# Shaping a nanobody against an archaeal HEAT repeat protein

The target was a HEAT repeat domain-containing protein from a Thorarchaeota archaeon, possibly a single domain of a longer chain.

Target sequence: MVDELLREIKSEDQQVVLNAIDRLGILPDSDATSALTACLKDPRYMVRLFAAVQLGERKDPSAIPSLIESLHDSSLFVRQTAAGALENIGGPKALAAVKKAEAEGLLLDELPDGIILGPV

Starting nanobody sequence: QVQLVESGGGLVQAGGSLRLSCAASGRTSSLGAMGWFRQAQGKEREFVATIILSLDYAYYTNSVKGRFTISRDDATNTVYLQMNSLKPEDTAIYYCAAQALNGRFNFTKAEKYDYWGQGTQVTVSS

Here is the predicted structure of the unmutated complex.
């Protein structure tokens, strides 16, 4: 149910939110895109990251402006995920935004000195 | 520069279990995700499960949630797919795949994965 999922994305429990985002990703309802777009503003980077994944999977061009904003997210992981989502949605505006973010160094492939990404 | 070798496929009765293994070798420190795709005869390759290495997070397609478990052995660079409660519709060639750490976290699309194993057949008889 979209209504139940809309309540769940407001939960303090991150796992509840991530599960709701997964389910919103496959719903045909246009309200699902709007809900996922709102999750791009959640203070928890994991929520923002998973929202960007699902928006890219939905391929709804209405998410493009919000995903472009996410190319400037404080989290490198979110910036990288937003770029992948934009590439998956496609279109000249989305692809141009990704190319610009790359040129500005926002989507670095390598870690700064001394930083190790999670367990590998 | 990464090579993936799957094993563990085979024939099993419905309701049974199999565990697939995928051993990674080469520049494995450059990987961002490792996971599994499958392709049934006459169908497109579809996402099954992945471990997003930088997030230490396992993600599954809905049809296998609760039945399949992906796990990782860091010491051996091996990823496992434990498949329980198997159904005939799980019959497919299962491919191990890995995505380079490249800043693009689109991990459910096959074309975003850089390295592929040769595949292992899983057949579930009714």
């Amino acid at each position: 149910m979209v209504d139940e999922l809309l309540r769940e994305i407001k939960s303090e429990d991150q796992q509840v939110v991530l599960n709701a985002i997964d389910r919103l990703g496959i719903l045909p309802d246009s309200d699902a895109t709007s809900a996922l777009t709102a999750c791009l503003k959640d203070p928890r980077y994991m929520v923002r990251l998973f929202a960007a994944v699902q928006l890219g999977e939905r391929k709804d061009p209405s998410a493009i402006p919000s995903l472009i904003e996410s190319l400037h997210d404080s989290s490198l992981f979110v910036r990288q995920t937003a770029a992948g989502a934009l590439e998956n949605i496609g279109g000249p505006k989305a692809l141009a935004a990704v190319k610009k973010a790359e040129a500005e160094g926002l989507l670095l492939d390598e870690l700064p000195d001394g930083i190790i990404l999670g367990p590998v | 520069q990464v090579q993936l070798v799957e094993s563990g496929g085979g024939l099993v009765q419905a309701g049974g279990s199999l565990r697939l293994s995928c051993a990674a070798s080469g520049r494995t420190s450059s990987l961002g995700a490792m996971g599994w795709f499958r392709q049934a005869q006459g169908k497109e390759r579809e996402f099954v499960a992945t471990i997003i290495l930088s997030l230490d997070y396992a993600y599954y397609t809905n049809s296998v949630k609760g039945r399949f478990t992906i796990s990782r052995d860091d010491a051996t660079n091996t990823v496992y797919l434990q498949m329980n409660s198997l159904k005939p519709e799980d019959t497919a060639i299962y491919y191990c795949a890995a995505q380079a750490l490249n800043g693009r976290f689109n991990f459910t699309k096959a074309e975003k994965y850089d390295y592929w194993g040769q595949g292992t057949q899983v057949t579930v008889s009714s």

Residues are numbered sequentially along each chain, not by an antibody scheme. The target's site was mostly helical, with nonpolar residues such as Met46, Phe50 and Phe77, polar ones such as Asp22, Gln80 and Glu87, and a loop bearing Leu107 and Leu108.

Every structure here was predicted, and every outcome was drawn from those predictions without any measurement. Each variant was built on the best design so far, called the template. The starting nanobody served first, although it could not be placed reliably on the target.

## The nanobody's three CDR loops

The first variant combined Tyr57→His in CDR2 with Gly103→Phe in CDR3. With the template unplaced, neither original residue had known contacts. The variant ranked lower and also lacked a dependable pose, so the structures offered no reason.

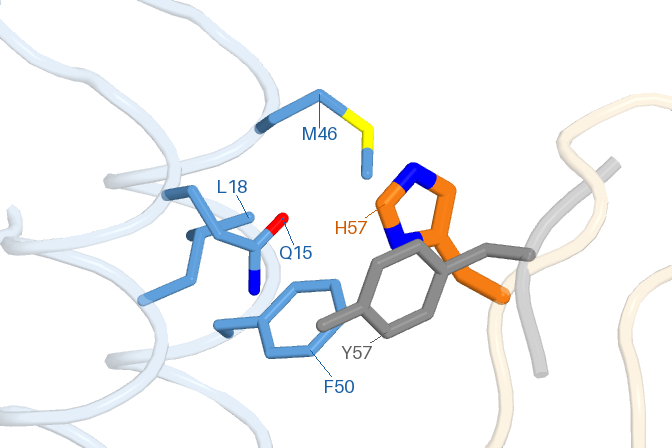
Tyr57→His near target Leu18, Met46 and Phe50, with the old side chain gray, the new one orange and target residues blue. Only one of the repeated predictions is pictured each time, with dashes for its possible hydrogen bonds; the description keeps to bonds found in a majority of the models.

Tyr59→His and Phe105→His exchanged an aromatic ring in each of those loops for a smaller, more polar one. The pair was expected to reduce affinity. Lost hydrophobic surface may have mattered, but the placement remained too uncertain to tell.

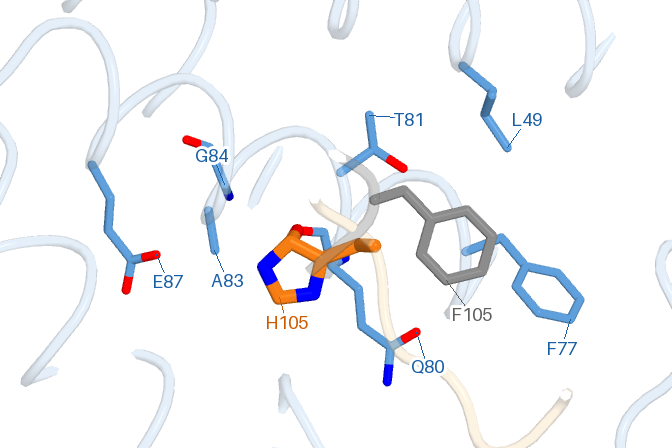
Phe105→His near target Phe77, Gln80 and Ala83.

Ser29→Leu in CDR1 and Asp56→Ile in CDR2 made two polar positions hydrophobic. The ranking hardly moved, and the template was kept. Leu29 only grazed target Leu117 and Ile56 found no consistent partner, suggesting that the added surface went largely unused.

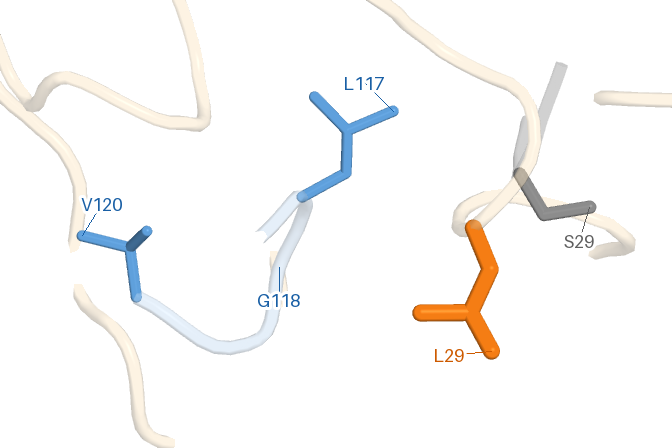
Ser29→Leu near target Leu117, Gly118 and Val120.

Tyr57→Thr removed a ring from CDR2, while Gly103→Lys added a long, positively charged side chain to CDR3. This variant ranked lower, with no trustworthy contacts to explain why.

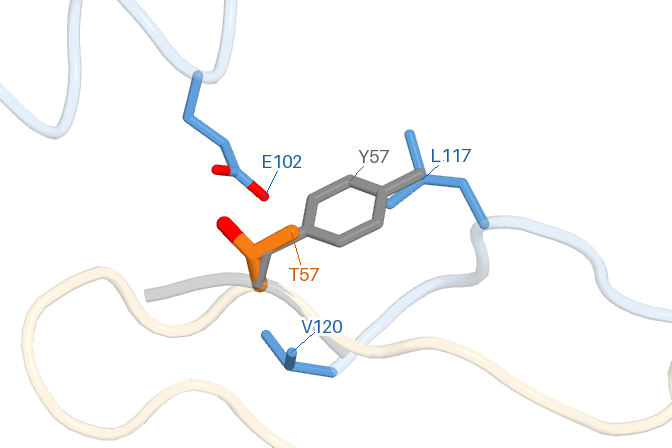
Tyr57→Thr near target Glu102, Leu117 and Val120, with the old binder laid onto the new pose.

At the same positions, Tyr57→Gln and Gly103→Tyr supplied an amide and an aromatic ring. Affinity was expected to fall, and the nanobody's position stayed unresolved.

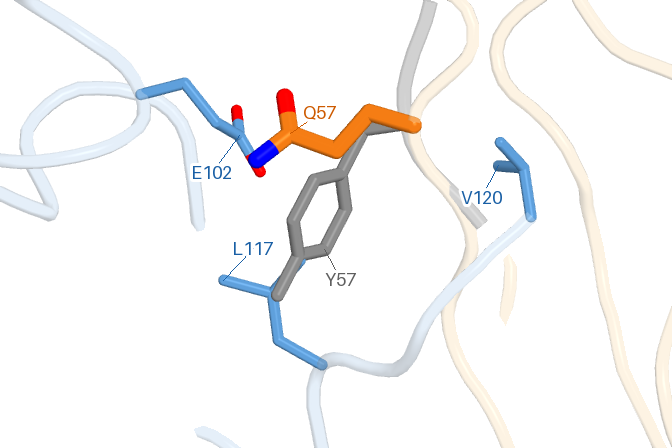
Tyr57→Gln near target Glu102, Leu117 and Val120, with the old binder superimposed on the new pose.

Asp56→Ala and Leu101→Asp in effect moved a negative charge from CDR2 to CDR3, at the cost of a leucine. The result ranked below the template, again without a pose firm enough to interpret.

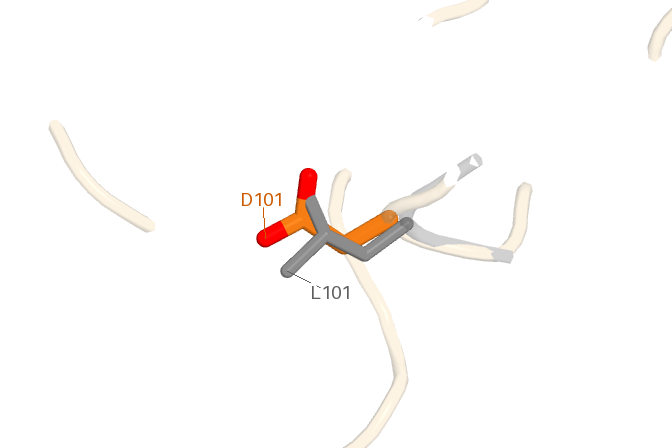
Leu101→Asp with the old binder laid onto the new pose and no target residue close enough to draw.

Leu53→Thr and Tyr59→Asn gave CDR2 two smaller, more polar side chains. They were expected to reduce affinity, though neither could be tied to a particular contact.

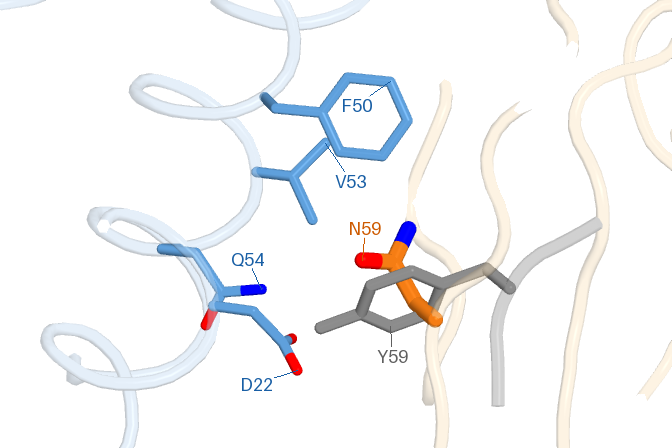
Tyr59→Asn near target Asp22, Phe50, Val53 and Gln54.

The next variant carried Tyr57→Val, Leu101→Phe and Arg104→Ile, all at positions with no established partners. It ranked higher and became the template, with a pose that could now be read. Val57 lay against target Met46 and Phe50, Phe101 against Gln80, and Ile104 against Ala83, Glu87 and Leu107. Trading a flexible, charged arginine for a compact hydrophobic group may have helped CDR3 settle, but the three replacements shared the credit.

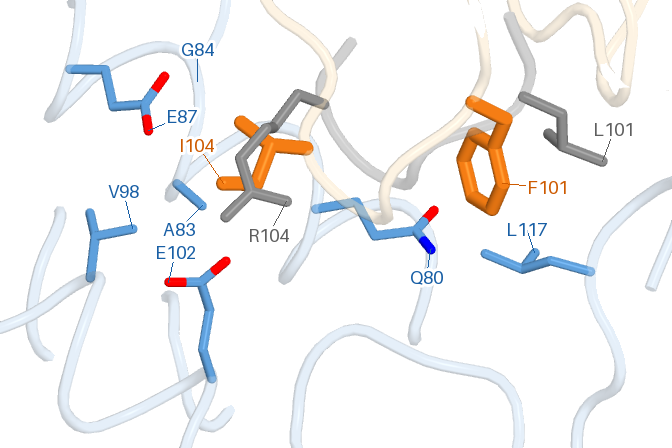
Arg104→Ile and Leu101→Phe near target Gln80, Ala83 and Glu87.

## Around target Phe77, Gln80 and the leucine loop

Leu55→Phe and Phe105→Gln altered two residues that both rested on target Phe77. Phe105 also packed against target Gln80 and formed a backbone-to-backbone hydrogen bond with it. The variant ranked far lower and could no longer be placed reliably. Glutamine retains the backbone groups for that bond, so lost ring packing or crowding by Phe55 seemed the likelier cause.

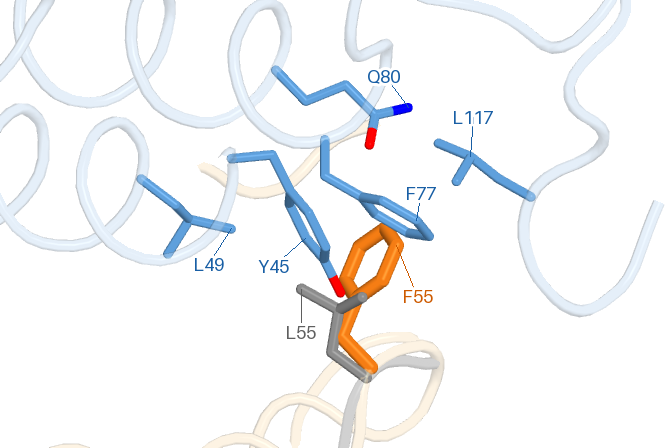
Leu55→Phe near target Tyr45, Leu49 and Phe77, with the variant laid onto the template's pose.

Gly103→Phe was then paired with Phe105→Asn. Gly103 had only brushed target Gln80, Leu107 and Leu108, while Phe105 made the contacts just described. A large reduction in affinity was expected, and the pose became uncertain. Asparagine probably could not stand in for the ring at 105, although new bulk at 103 could also have been responsible.

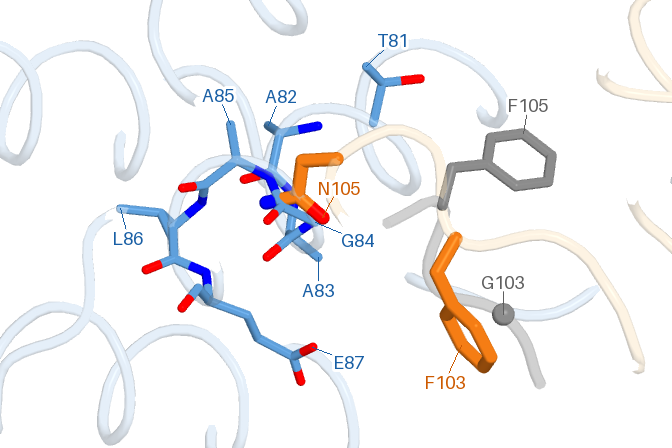
Phe105→Asn and Gly103→Phe near target Ala83, Gly84 and Glu87, with the variant laid onto the template's pose.

Gly103→Trp came with Lys109→Gln, replacing the lightly touching glycine and a lysine that packed on target Asn88 close to the like charge of target Lys59. This variant ranked far below the template and had no dependable pose. Any relief of charge repulsion was apparently outweighed, perhaps because tryptophan did not fit or because the Asn88 contact was useful.

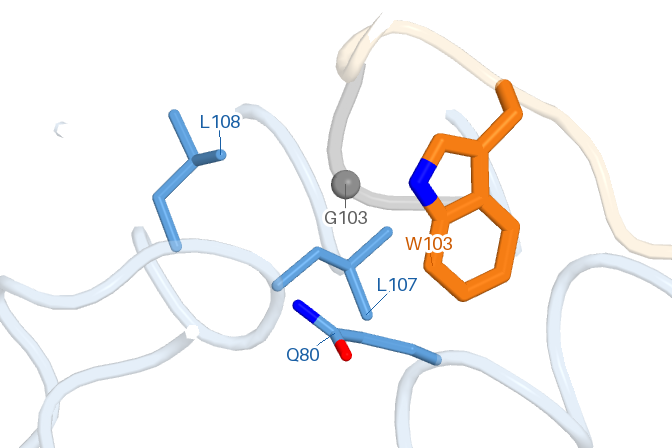
Gly103→Trp near target Gln80, Leu107 and Leu108, with the variant laid onto the template's pose.

## The Met46 and Phe50 patch and its surroundings

Val57→Tyr restored the original residue where valine had touched target Met46 and Phe50, and Gly103→Pro replaced the glycine beside the target's leucine loop. Together they were expected to enhance affinity greatly, and both were carried forward.

Tyr57 kept valine's partners and also reached target Leu18, while Pro103 packed on Leu107 and Leu108. Elsewhere, binder Ile52 gained target Phe50, and binder Leu55 gained Tyr45 and Met46. Binder Tyr59, Ile104 and Asn106 lost their packing on target Val53, Leu107 and Gly84, respectively. Tyrosine probably covered the patch more fully, while proline may have stiffened CDR3 and added a small nonpolar surface. Their separate contributions were not tested.

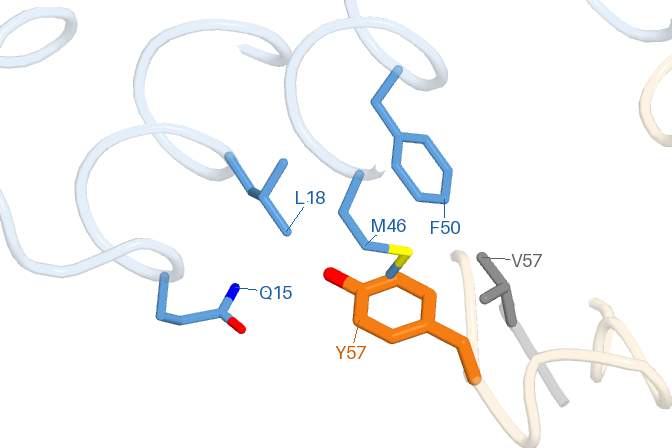
Val57→Tyr near target Leu18, Met46 and Phe50.

Ser54→Arg and Tyr57→Pro changed a serine that skimmed target Phe77, Pro119 and Val120, and the tyrosine covering Leu18, Met46 and Phe50. The ranking dropped sharply. Arg54 made no lasting contact, and Pro57 scarcely reached Met46 and Phe50. Binder Ile52 left target Phe50, Leu55 left Met46, and Tyr59 lost its hydrogen bond to Asp22. New packing of binder Tyr59 on Val53 and Thr108 on Glu57 evidently did not compensate. Proline's short reach and restricted backbone may have unseated CDR2, though the arginine could have contributed.

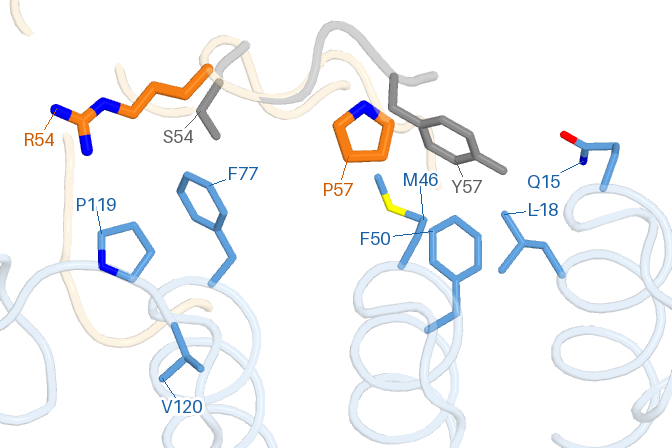
Tyr57→Pro and Ser54→Arg near target Leu18, Met46, Phe50 and Phe77.

Ser30→Asn and Gly32→Ser replaced two CDR1 residues that had no steady contact with the target. The variant ranked higher and took over as the template. Neither new residue engaged the target consistently, but binder Leu55 gained target Leu49 and Phe101 lost Gln80. The contacts did not clearly explain the gain, which may have come indirectly from loop shape.

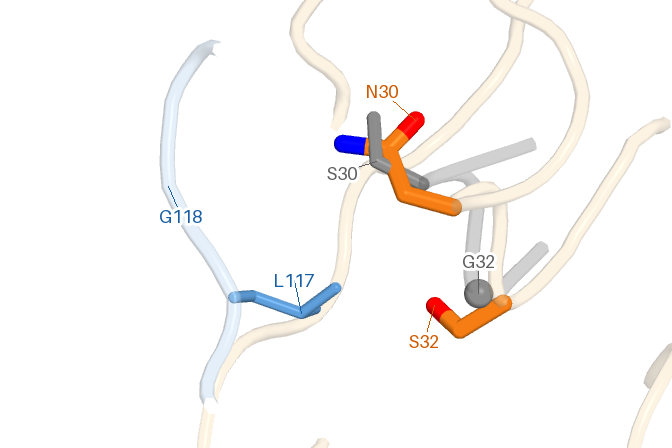
Ser30→Asn and Gly32→Ser near target Leu117 and Gly118.

Tyr57→Trp enlarged the ring on target Leu18, Met46 and Phe50, while Phe101→Leu removed the ring resting on target Leu108. This combination was expected to reduce affinity substantially. Trp57 kept Met46 and Phe50 but missed Leu18, and Leu101 had no stable partner. Binder Ile52 lost Phe50 and Leu55 lost Tyr45 and Met46, although Tyr59 gained Val53 and Phe105 gained Phe77. The wider ring may have displaced CDR2, while leucine seemed unable to reach phenylalanine's partner.

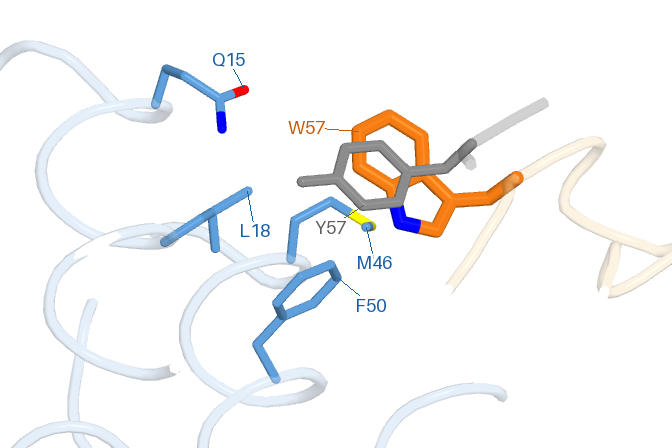
Tyr57→Trp near target Leu18, Met46 and Phe50.

## The whole interface

The best design carried Ser30→Asn, Gly32→Ser, Leu101→Phe, Gly103→Pro and Arg104→Ile, with Tyr57 back in place. It ranked far higher than the start, and its interface was predicted with confidence.

Final nanobody sequence: QVQLVESGGGLVQAGGSLRLSCAASGRTSNLSAMGWFRQAQGKEREFVATIILSLDYAYYTNSVKGRFTISRDDATNTVYLQMNSLKPEDTAIYYCAAQAFNPIFNFTKAEKYDYWGQGTQVTVSS

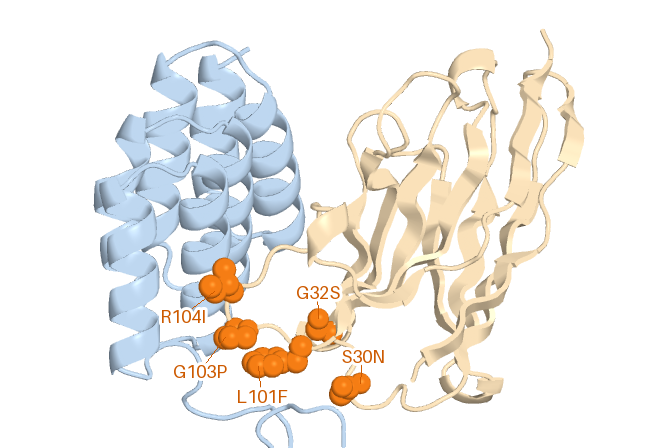
The final complex, with the target pale blue, the binder pale orange and side chains that differ from the start as orange spheres.

The predictions favored a CDR2 that covered the target's nonpolar helical surface. That meant aliphatic Ile52 on Phe50, Leu55 across Tyr45, Met46, Leu49 and Phe77, and a small Ser54 against Phe77. Tyr57 suited the patch of Leu18, Met46 and Phe50, where valine, proline and tryptophan all covered less.

In CDR3 they favored hydrophobic side chains of matching size: Phe101 on target Leu108, compact Pro103 on Leu107 and Leu108, and Ile104 against Ala83, Glu87, Val98 and Glu102. Phe105 packed on target Gln80 and kept its backbone hydrogen bond, while binder Phe107 covered Phe50 and Val53.

Polar partners completed the modelled interface. Binder Tyr59 hydrogen-bonded to target Asp22 and Gln54, and Thr108 to Glu57. Framework Lys65 and CDR3 Lys112 formed salt bridges with target Asp22 and Glu87, respectively.

The predictions disfavored variants with large side chains at binder position 103, polar replacements for Phe105, or the loss of Tyr59. Because replacements always came in groups, these patterns are guides and do not establish the effect of any single residue. Overall, the models favored close nonpolar fit supported by hydrogen bonds and complementary charges, and extra bulk alone was not enough.